Shaping a nanobody against a DUF6898 domain-containing protein

The surface that this nanobody covers is a stretch of beta strands and adjoining loops on a DUF6898 domain-containing protein from Alphaproteobacteria. It offers a small hydrophobic patch bordered by glutamates and arginines. All structures and outcomes here are computed, with binding judged from modelled interfaces and never measured.

Target sequence: MRRHKDVHLHEVLFEFRRVGNAVKVCAIDPVTRLEITMVAPISADREAMIRLAKRKLSYVINKKMKEKMAPE

Starting nanobody: QLQLVESGGGLVQPGGSLRLSCEASGFTFTDLHFGWYRQAPGKQRELVAFITVLGATRYADSVKGRFTISRDNAKNTVYLQMNSLRPEDTAIYYCAAYWARSPDKRLYWGKGTPVTVSS

Computed backbone of the complex, before any changes:
Amino acid sequence: MRRHKDVHLHEVLFEFRRVGNAVKVCAIDPVTRLEITMVAPISADREAMIRLAKRKLSYVINKKMKEKMAPE
Amino acid sequence: QLQLVESGGGLVQPGGSLRLSCEASGFTFTDLHFGWYRQAPGKQRELVAFITVLGATRYADSVKGRFTISRDNAKNTVYLQMNSLRPEDTAIYYCAAYWARSPDKRLYWGKGTPVTVSS
Repeated sequence: MRRHKDVHLHEVLFEFRRVGNAVKVCAIDPVTRLEITMVAPISADREAMIRLAKRKLSYVINKKMKEKMAPE
Repeated sequence: QLQLVESGGGLVQPGGSLRLSCEASGFTFTDLHFGWYRQAPGKQRELVAFITVLGATRYADSVKGRFTISRDNAKNTVYLQMNSLRPEDTAIYYCAAYWARSPDKRLYWGKGTPVTVSS
């Protein structure tokens, strides 16, 4: 059962779009407005894709935060 | 050119309800993520509710369970249903949008609609 209450404004949103035999997985952070898209086979484990997409987005957010703190 | 026009703000007593509307015109509505933001006097503008192109929603902890964001793609309109209003919800409420799945992260803003919650 998917838990709709796992995500808050400080938490990541996920969208899934089927394109042929593939699924485009999009992870979106509403606060930073950063998002990533990845492609997986339709047969891929859904929970594994969520974890991977979340990890990829977390990396992007953290990298952006380090760039913001760097001297210009 | 994208235009966002908010309506539905006003004066309401604590415990009351208001429904805000944000009508979008210009470009393709179904390519946009939307958010409702609010700004109280002397405070920074904060994200209150967010809705994706596919309808996934998120809320600030302070309004969760009381506010509901929704979108009507046929009317090019986003709504914020605000129930159980409290004085601390007093603010100018802004509709904002940006392109989903695009490197362009610029927010397009409405002019805002004031909401006052007071006895």

Residues are numbered sequentially along each chain, without an antibody numbering scheme. In the starting model, binder F50 in the CDR2 loop lies across the patch formed by target L13, I28 and P30, flanked by its neighbours L47 and R58. Binder T52 and L54 hydrogen-bond to target E15, while the CDR3 loop meets target R17, R33 and E35. Each trial modifies the working design, the best variant so far, and is compared with it. Substitutions always refer to the binder.

Trial 1 makes L54->W/Y59->A in CDR2, and the pair is predicted to be harmless but no improvement. Tryptophan still rests against target E15, without the backbone hydrogen bond seen with leucine, and position 59 has no steady target contact in either form. Binder T52 also loses its packing against E15, and binder D61 comes near the like-charged target E11. These small setbacks do not explain the even outcome. The working design stays as it is.

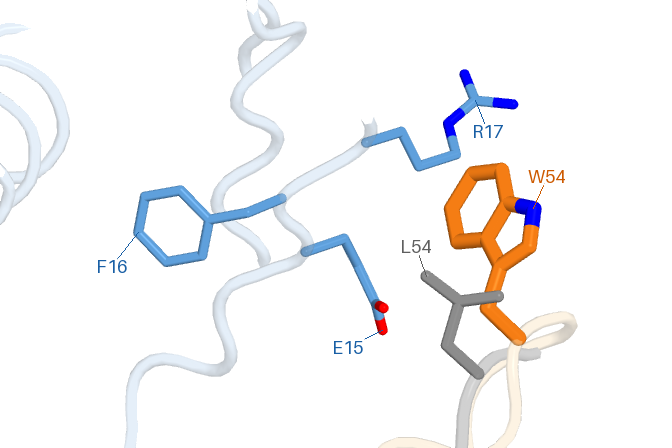
L54->W beside target E15, F16 and R17, with the old side chain gray, the new one orange and target residues blue. Dashes in these pictures mark polar contacts in a single prediction; the text goes by what most predictions agree on, which may be fewer bonds.

Trial 2 introduces T57->D/L107->Y, and the predicted effect is negative. In the working design, T57 of CDR2 grazes target L13, and L107 of CDR3 lies against target R33. The variant cannot be placed reliably, so its contacts are unknown. A charge near the hydrophobic patch or a larger ring beside R33 could be responsible, and neither substitution is kept.

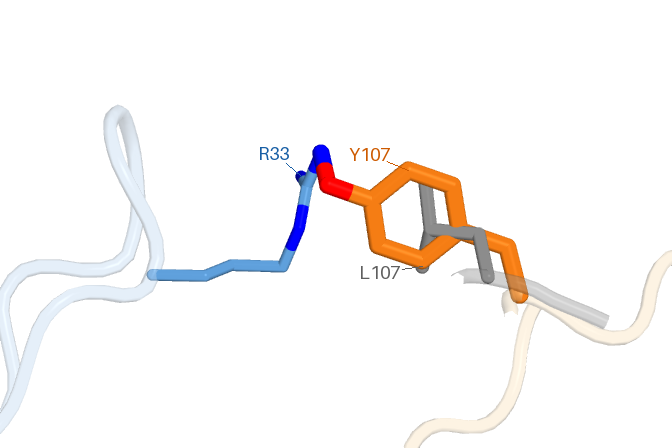
L107->Y beside target R33.

In trial 3, H33->D/Y59->M is predicted to destabilize the complex severely. Binder H33, in CDR1, makes light contact with target E15, I28 and E35, whereas Y59 has no lasting contact. No dependable binding geometry emerges for the variant. An aspartate near two target glutamates would plausibly be repelled, although the paired change prevents a firm assignment.

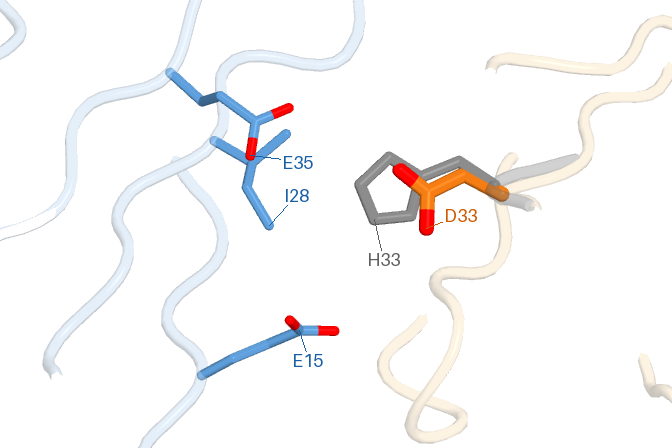
H33->D laid onto the earlier design's pose, with target E15, I28 and E35.

Trial 4, A56->W/T57->I, brings a large predicted loss. Both original CDR2 residues only brush target L13, and the model is unsure where the variant sits. Enlarging side chains beside a hydrophobic patch can bury more surface, but only where there is room. These two may crowd the interface or alter the shape of the loop.

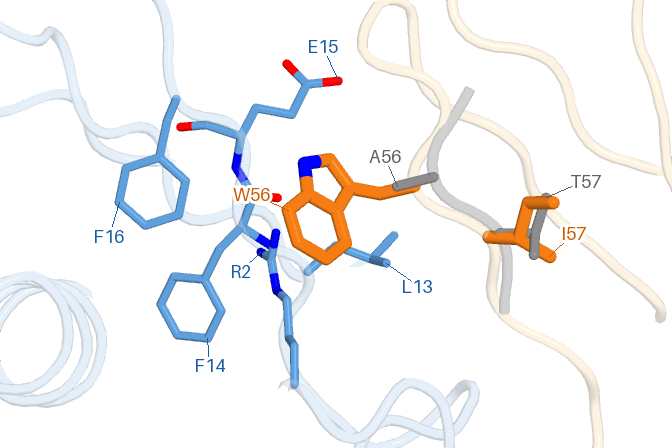
A56->W/T57->I laid onto the earlier design's pose, near target L13, F14, E15 and F16.

Trial 5 combines L54->Y/R101->W and is predicted to be harmful. Binder L54 contacts target E15 through packing and a backbone hydrogen bond. R101, in CDR3, lies against target R17 despite their shared charge and forms a backbone hydrogen bond with target E35. With no trustworthy arrangement for the variant, the cause stays open, but removing that like-charge pairing apparently does not offset the cost of the two aromatic replacements.

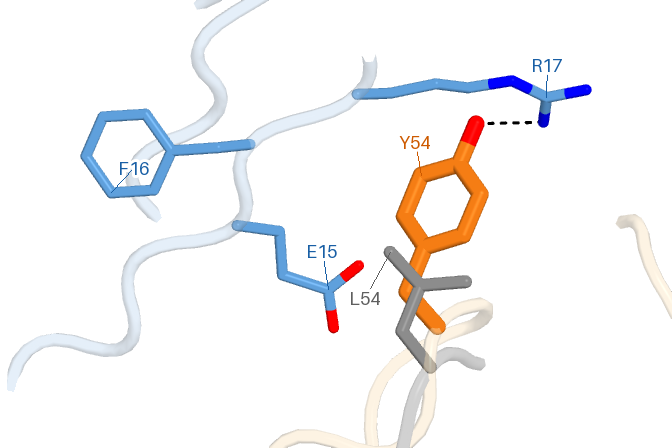
L54->Y with target E15, F16 and R17.

For trial 6, T52->K/L107->Q, the predicted effect is strongly negative. Binder T52 fits against target L13 and E15 and hydrogen-bonds to the latter, while L107 contacts target R33. The variant finds no convincing placement. Although lysine complements glutamate in charge, it may be too long for a site that suits threonine's compact methyl and hydroxyl groups. Glutamine may also cover R33 less well than leucine.

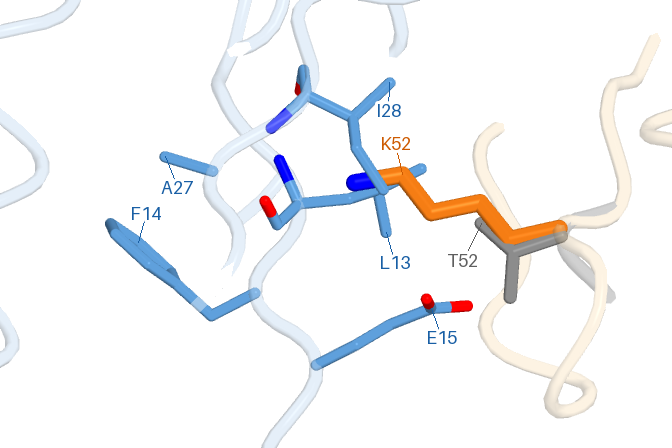
T52->K laid onto the earlier design's pose, among target L13, E15 and I28.

Trial 7 makes the single CDR2 substitution V53->T, which is predicted to stabilize the complex. Valine hardly reaches target E15, whereas threonine hydrogen-bonds to both E15 and R17 and adds a backbone hydrogen bond with E15. New packing also appears between binder H33 and target I28, binder L54 and target R17, and binder R58 and target P30. Threonine has nearly the shape of valine with a hydroxyl replacing one methyl, so it probably satisfies the charged groups without demanding extra space. This variant becomes the working design.

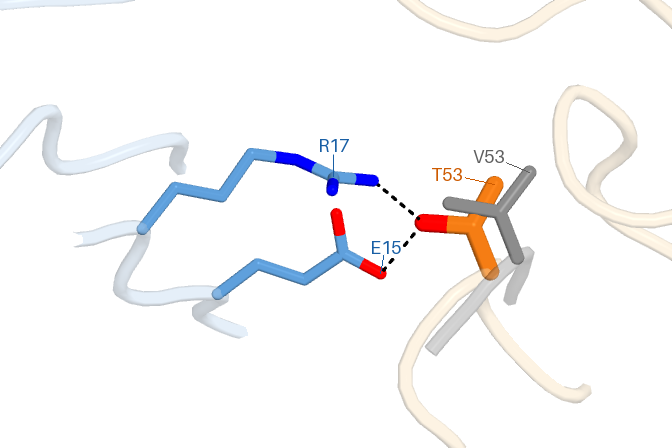
V53->T with target E15 and R17.

Trial 8 changes CDR3 through Y98->V/W99->R, for a predicted gain. Valine keeps the contact that tyrosine makes with target R33, and position 99 only skims target E35 before and after. Binder K105 now packs against E35, while binder F50 loses contact with target I28. Arginine may suit the nearby acidic side chain, or shedding two large rings may let the loop settle, but neither substitution can be credited alone. Both are carried forward.

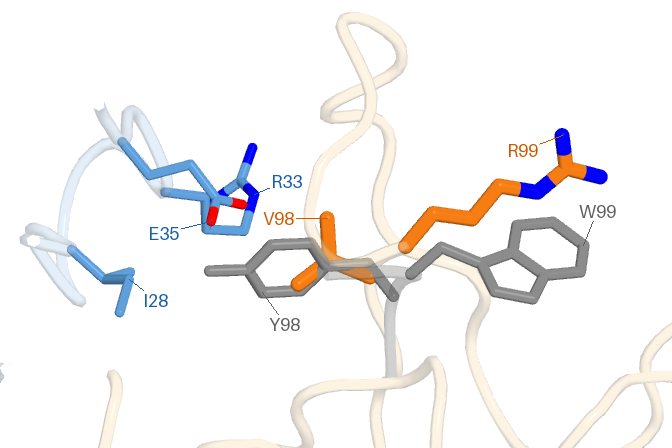
Y98->V/W99->R with target I28, R33 and E35.

In trial 9, L54->F/S102->T produces a predicted loss. Phenylalanine stays against target E15 but gives up the backbone hydrogen bond and leucine's packing with target R17. Binder T53 also loses its hydrogen bond to R17. In CDR3, position 102 loses a faint contact with target E35, and elsewhere binder F50 regains target I28. The thinner network around E15 and R17 is a plausible cause, though the tolerated tryptophan in trial 1 argues against a simple size limit at position 54.

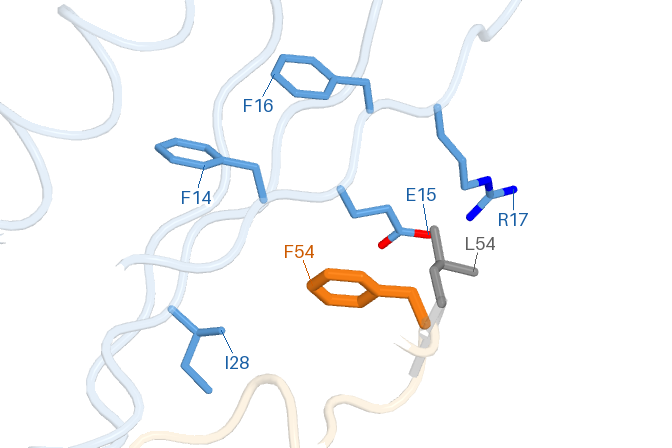
L54->F near target E15, F16 and R17.

Trial 10 tests T53->D alone, and it is predicted to be very harmful. Aspartate forms a salt bridge with target R17, but threonine's hydrogen bonds to target E15 give way to a close approach of two negative charges. Packing between binder A56 and target L13 also disappears. Because this position faces an acid and a base together, a neutral hydroxyl can probably serve both, whereas a carboxylate attracts one and repels the other. T53 stays.

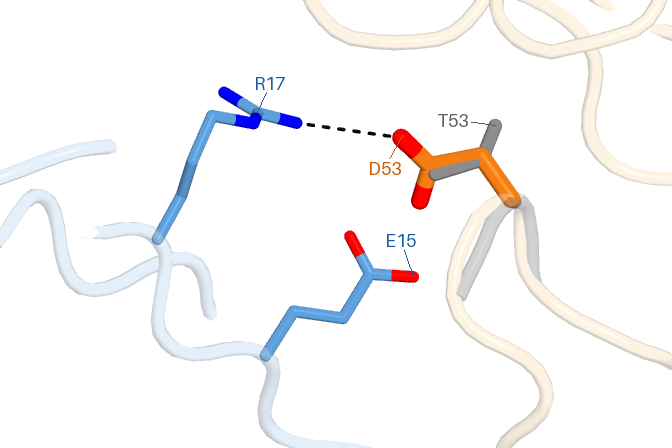
T53->D with target E15 and R17.

Trial 11, F50->I/R58->K, is predicted to destabilize the complex greatly. Isoleucine retains phenylalanine's contacts with target L13 and P30, though it offers less surface. In the working design, R58 lies against target E11, L13 and P30, forms a salt bridge with E11 and hydrogen-bonds to the target backbone at E11 and V12. Lysine preserves only the packing with E11 and L13, and binder A56 slips away from L13. Even conservative substitutions can change an interface considerably, and either of these may contribute to the loss.

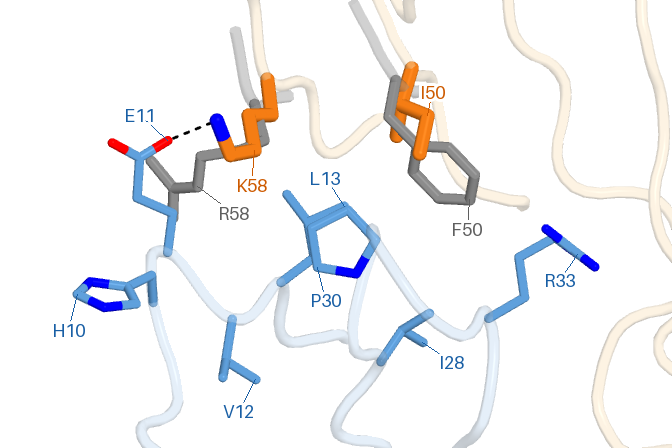
F50->I/R58->K among target E11, V12, L13, I28 and P30.

With L54->I/A100->V, trial 12 incurs a large predicted loss. Beforehand, binder L54 contacts target E15 and R17, and A100 in CDR3 just reaches target E35. The variant's position on the target is too uncertain to reveal new contacts. Both replacements branch close to the backbone, which may restrict the loop shapes that this surface requires.

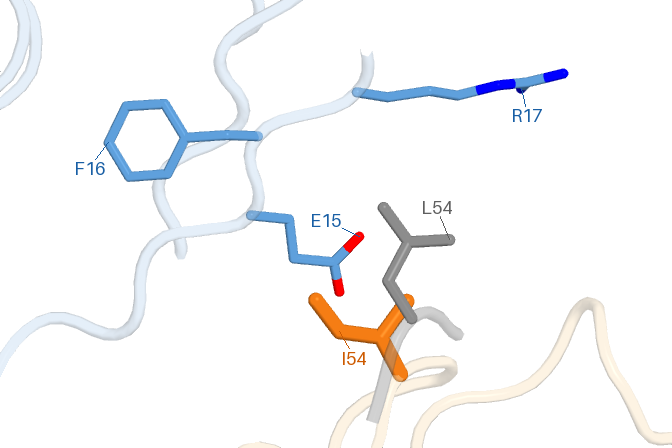
L54->I beside target E15, F16 and R17.

Trial 13 makes R99->I/R101->I in CDR3, with a strongly negative predicted effect. Both isoleucines only graze target E35. The like-charge pairing of binder R101 with target R17 is gone, but so is its backbone hydrogen bond with E35. Binder F50 regains target I28, while binder A56 loses target L13. Removing two positive charges near a glutamate, and leaving greasy groups with little to bury against, could account for the result.

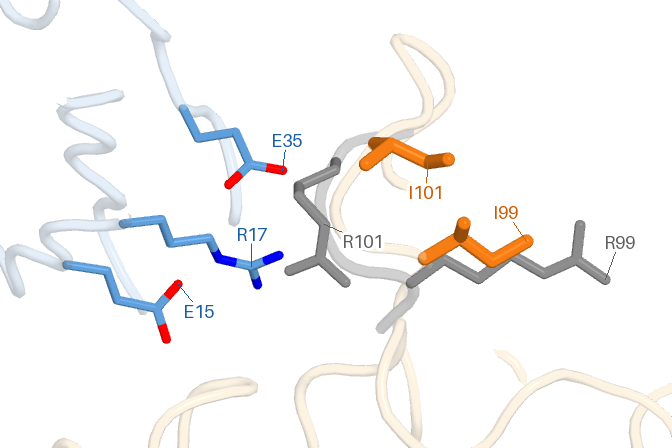
R99->I/R101->I with target E15, R17 and E35.

In trial 14, F50->Q/T57->V is predicted to be highly harmful. Binder F50 covers target L13 and P30, with T57 at the fringe of L13, and the variant yields no reliable model of the complex. A polar amide is probably a poor substitute for a ring on this hydrophobic patch. However, every pair that alters T57 also fares badly, so its replacement may share the blame.

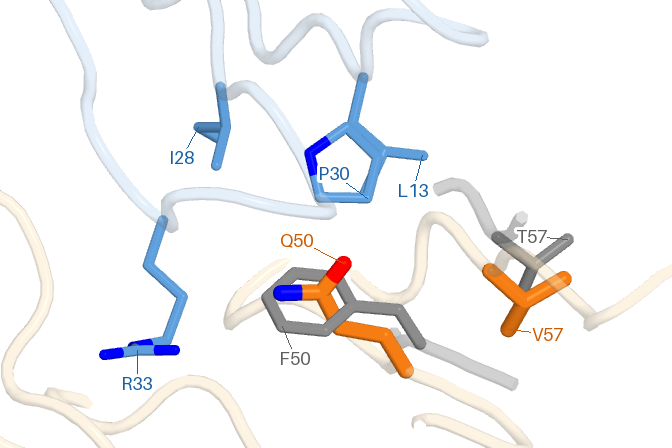
F50->Q/T57->V with target L13, I28, P30 and R33.

Trial 15 introduces only A100->Y, and the predicted loss is large. In place of alanine's marginal contact with target E35, tyrosine packs against target R17 and hydrogen-bonds to it. Binder F50 also regains target I28. However, binder K105 shifts its packing from target E35 to L34, and binder R101 exchanges one like-charged neighbour, target R17, for another, target K24. The ring seems to gain its contacts by displacing the rest of CDR3, and the working design keeps alanine.

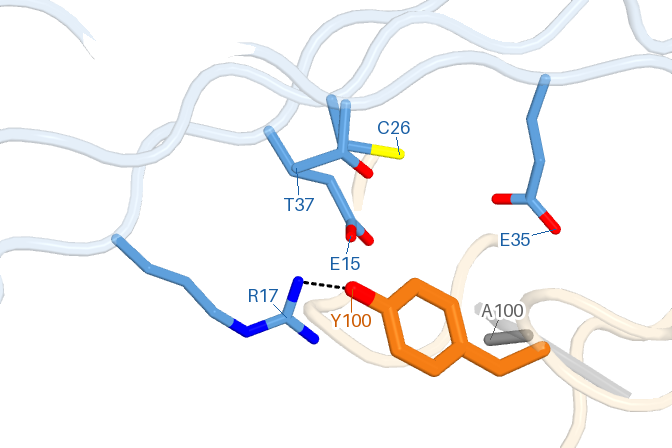
A100->Y among target E15, R17, C26, E35 and T37.

Trial 16 pairs R58->Y/R106->E and is predicted to be helpful. Tyrosine keeps the packing with target E11, L13 and P30, without arginine's salt bridge or its hydrogen bonds to the target backbone. Binder F50 gains contact with target R33, while position 106 in CDR3 has no steady target contact in either form. A flat ring may cover the hydrophobic patch better, but the contacts do not settle the matter, and the charge reversal could act indirectly. Both substitutions are kept.

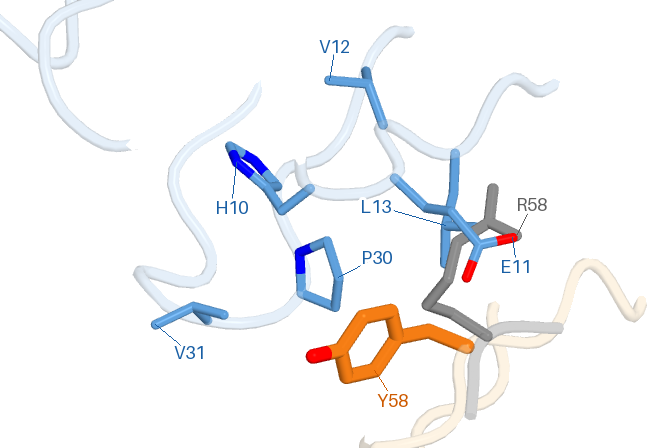
R58->Y near target E11, V12, L13 and P30.

The best design overall therefore carries V53->T/R58->Y/Y98->V/W99->R/R106->E. It shows a large predicted gain over the start, and its interface, which also includes a salt bridge from framework K64 to target E11, is modelled with confidence.

Final nanobody: QLQLVESGGGLVQPGGSLRLSCEASGFTFTDLHFGWYRQAPGKQRELVAFITTLGATYYADSVKGRFTISRDNAKNTVYLQMNSLRPEDTAIYYCAAVRARSPDKELYWGKGTPVTVSS

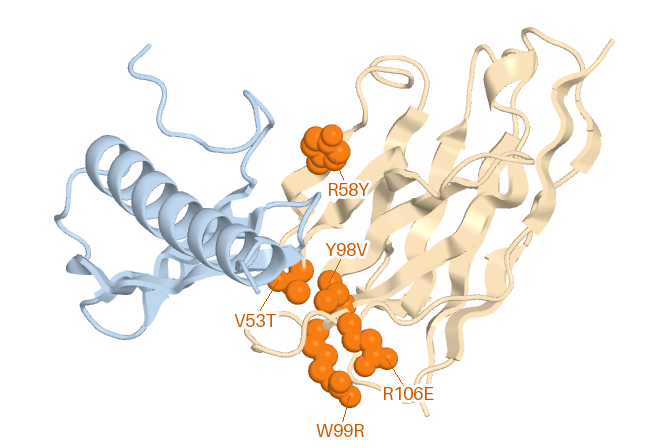
The whole final complex, with the target pale blue, the binder pale orange and side chains that differ from the start as orange spheres.

For this target, the predictions favor a binder that covers the hydrophobic patch with broad side chains and meets its charged border with well-fitted polar groups. Aromatic F50 and Y58 cover target L13 and P30, with binder H33, L47 and a small A56 around them. Compact, neutral hydroxyl side chains at binder positions 52 and 53 engage target E15, and T53 also reaches target R17, the preference best supported by single substitutions. Binder L54 packs against both of these target residues. In CDR3, the favored arrangement sets aliphatic V98 and L107 against target R33 and basic R99, R101 and K105 near target E35, with K105 supplying the salt bridge and position 100 remaining small.

The predictions argue most directly against aspartate at binder position 53 and tyrosine at 100. Less certainly, because the evidence comes from paired substitutions, they discourage acids at 33 and 57, lysine at 52 or 58, extra bulk at 56, loss of the ring at 50 and hydrophobic replacement of R101. A new salt bridge or hydrogen bond is expected to help only when it costs little of the surrounding fit.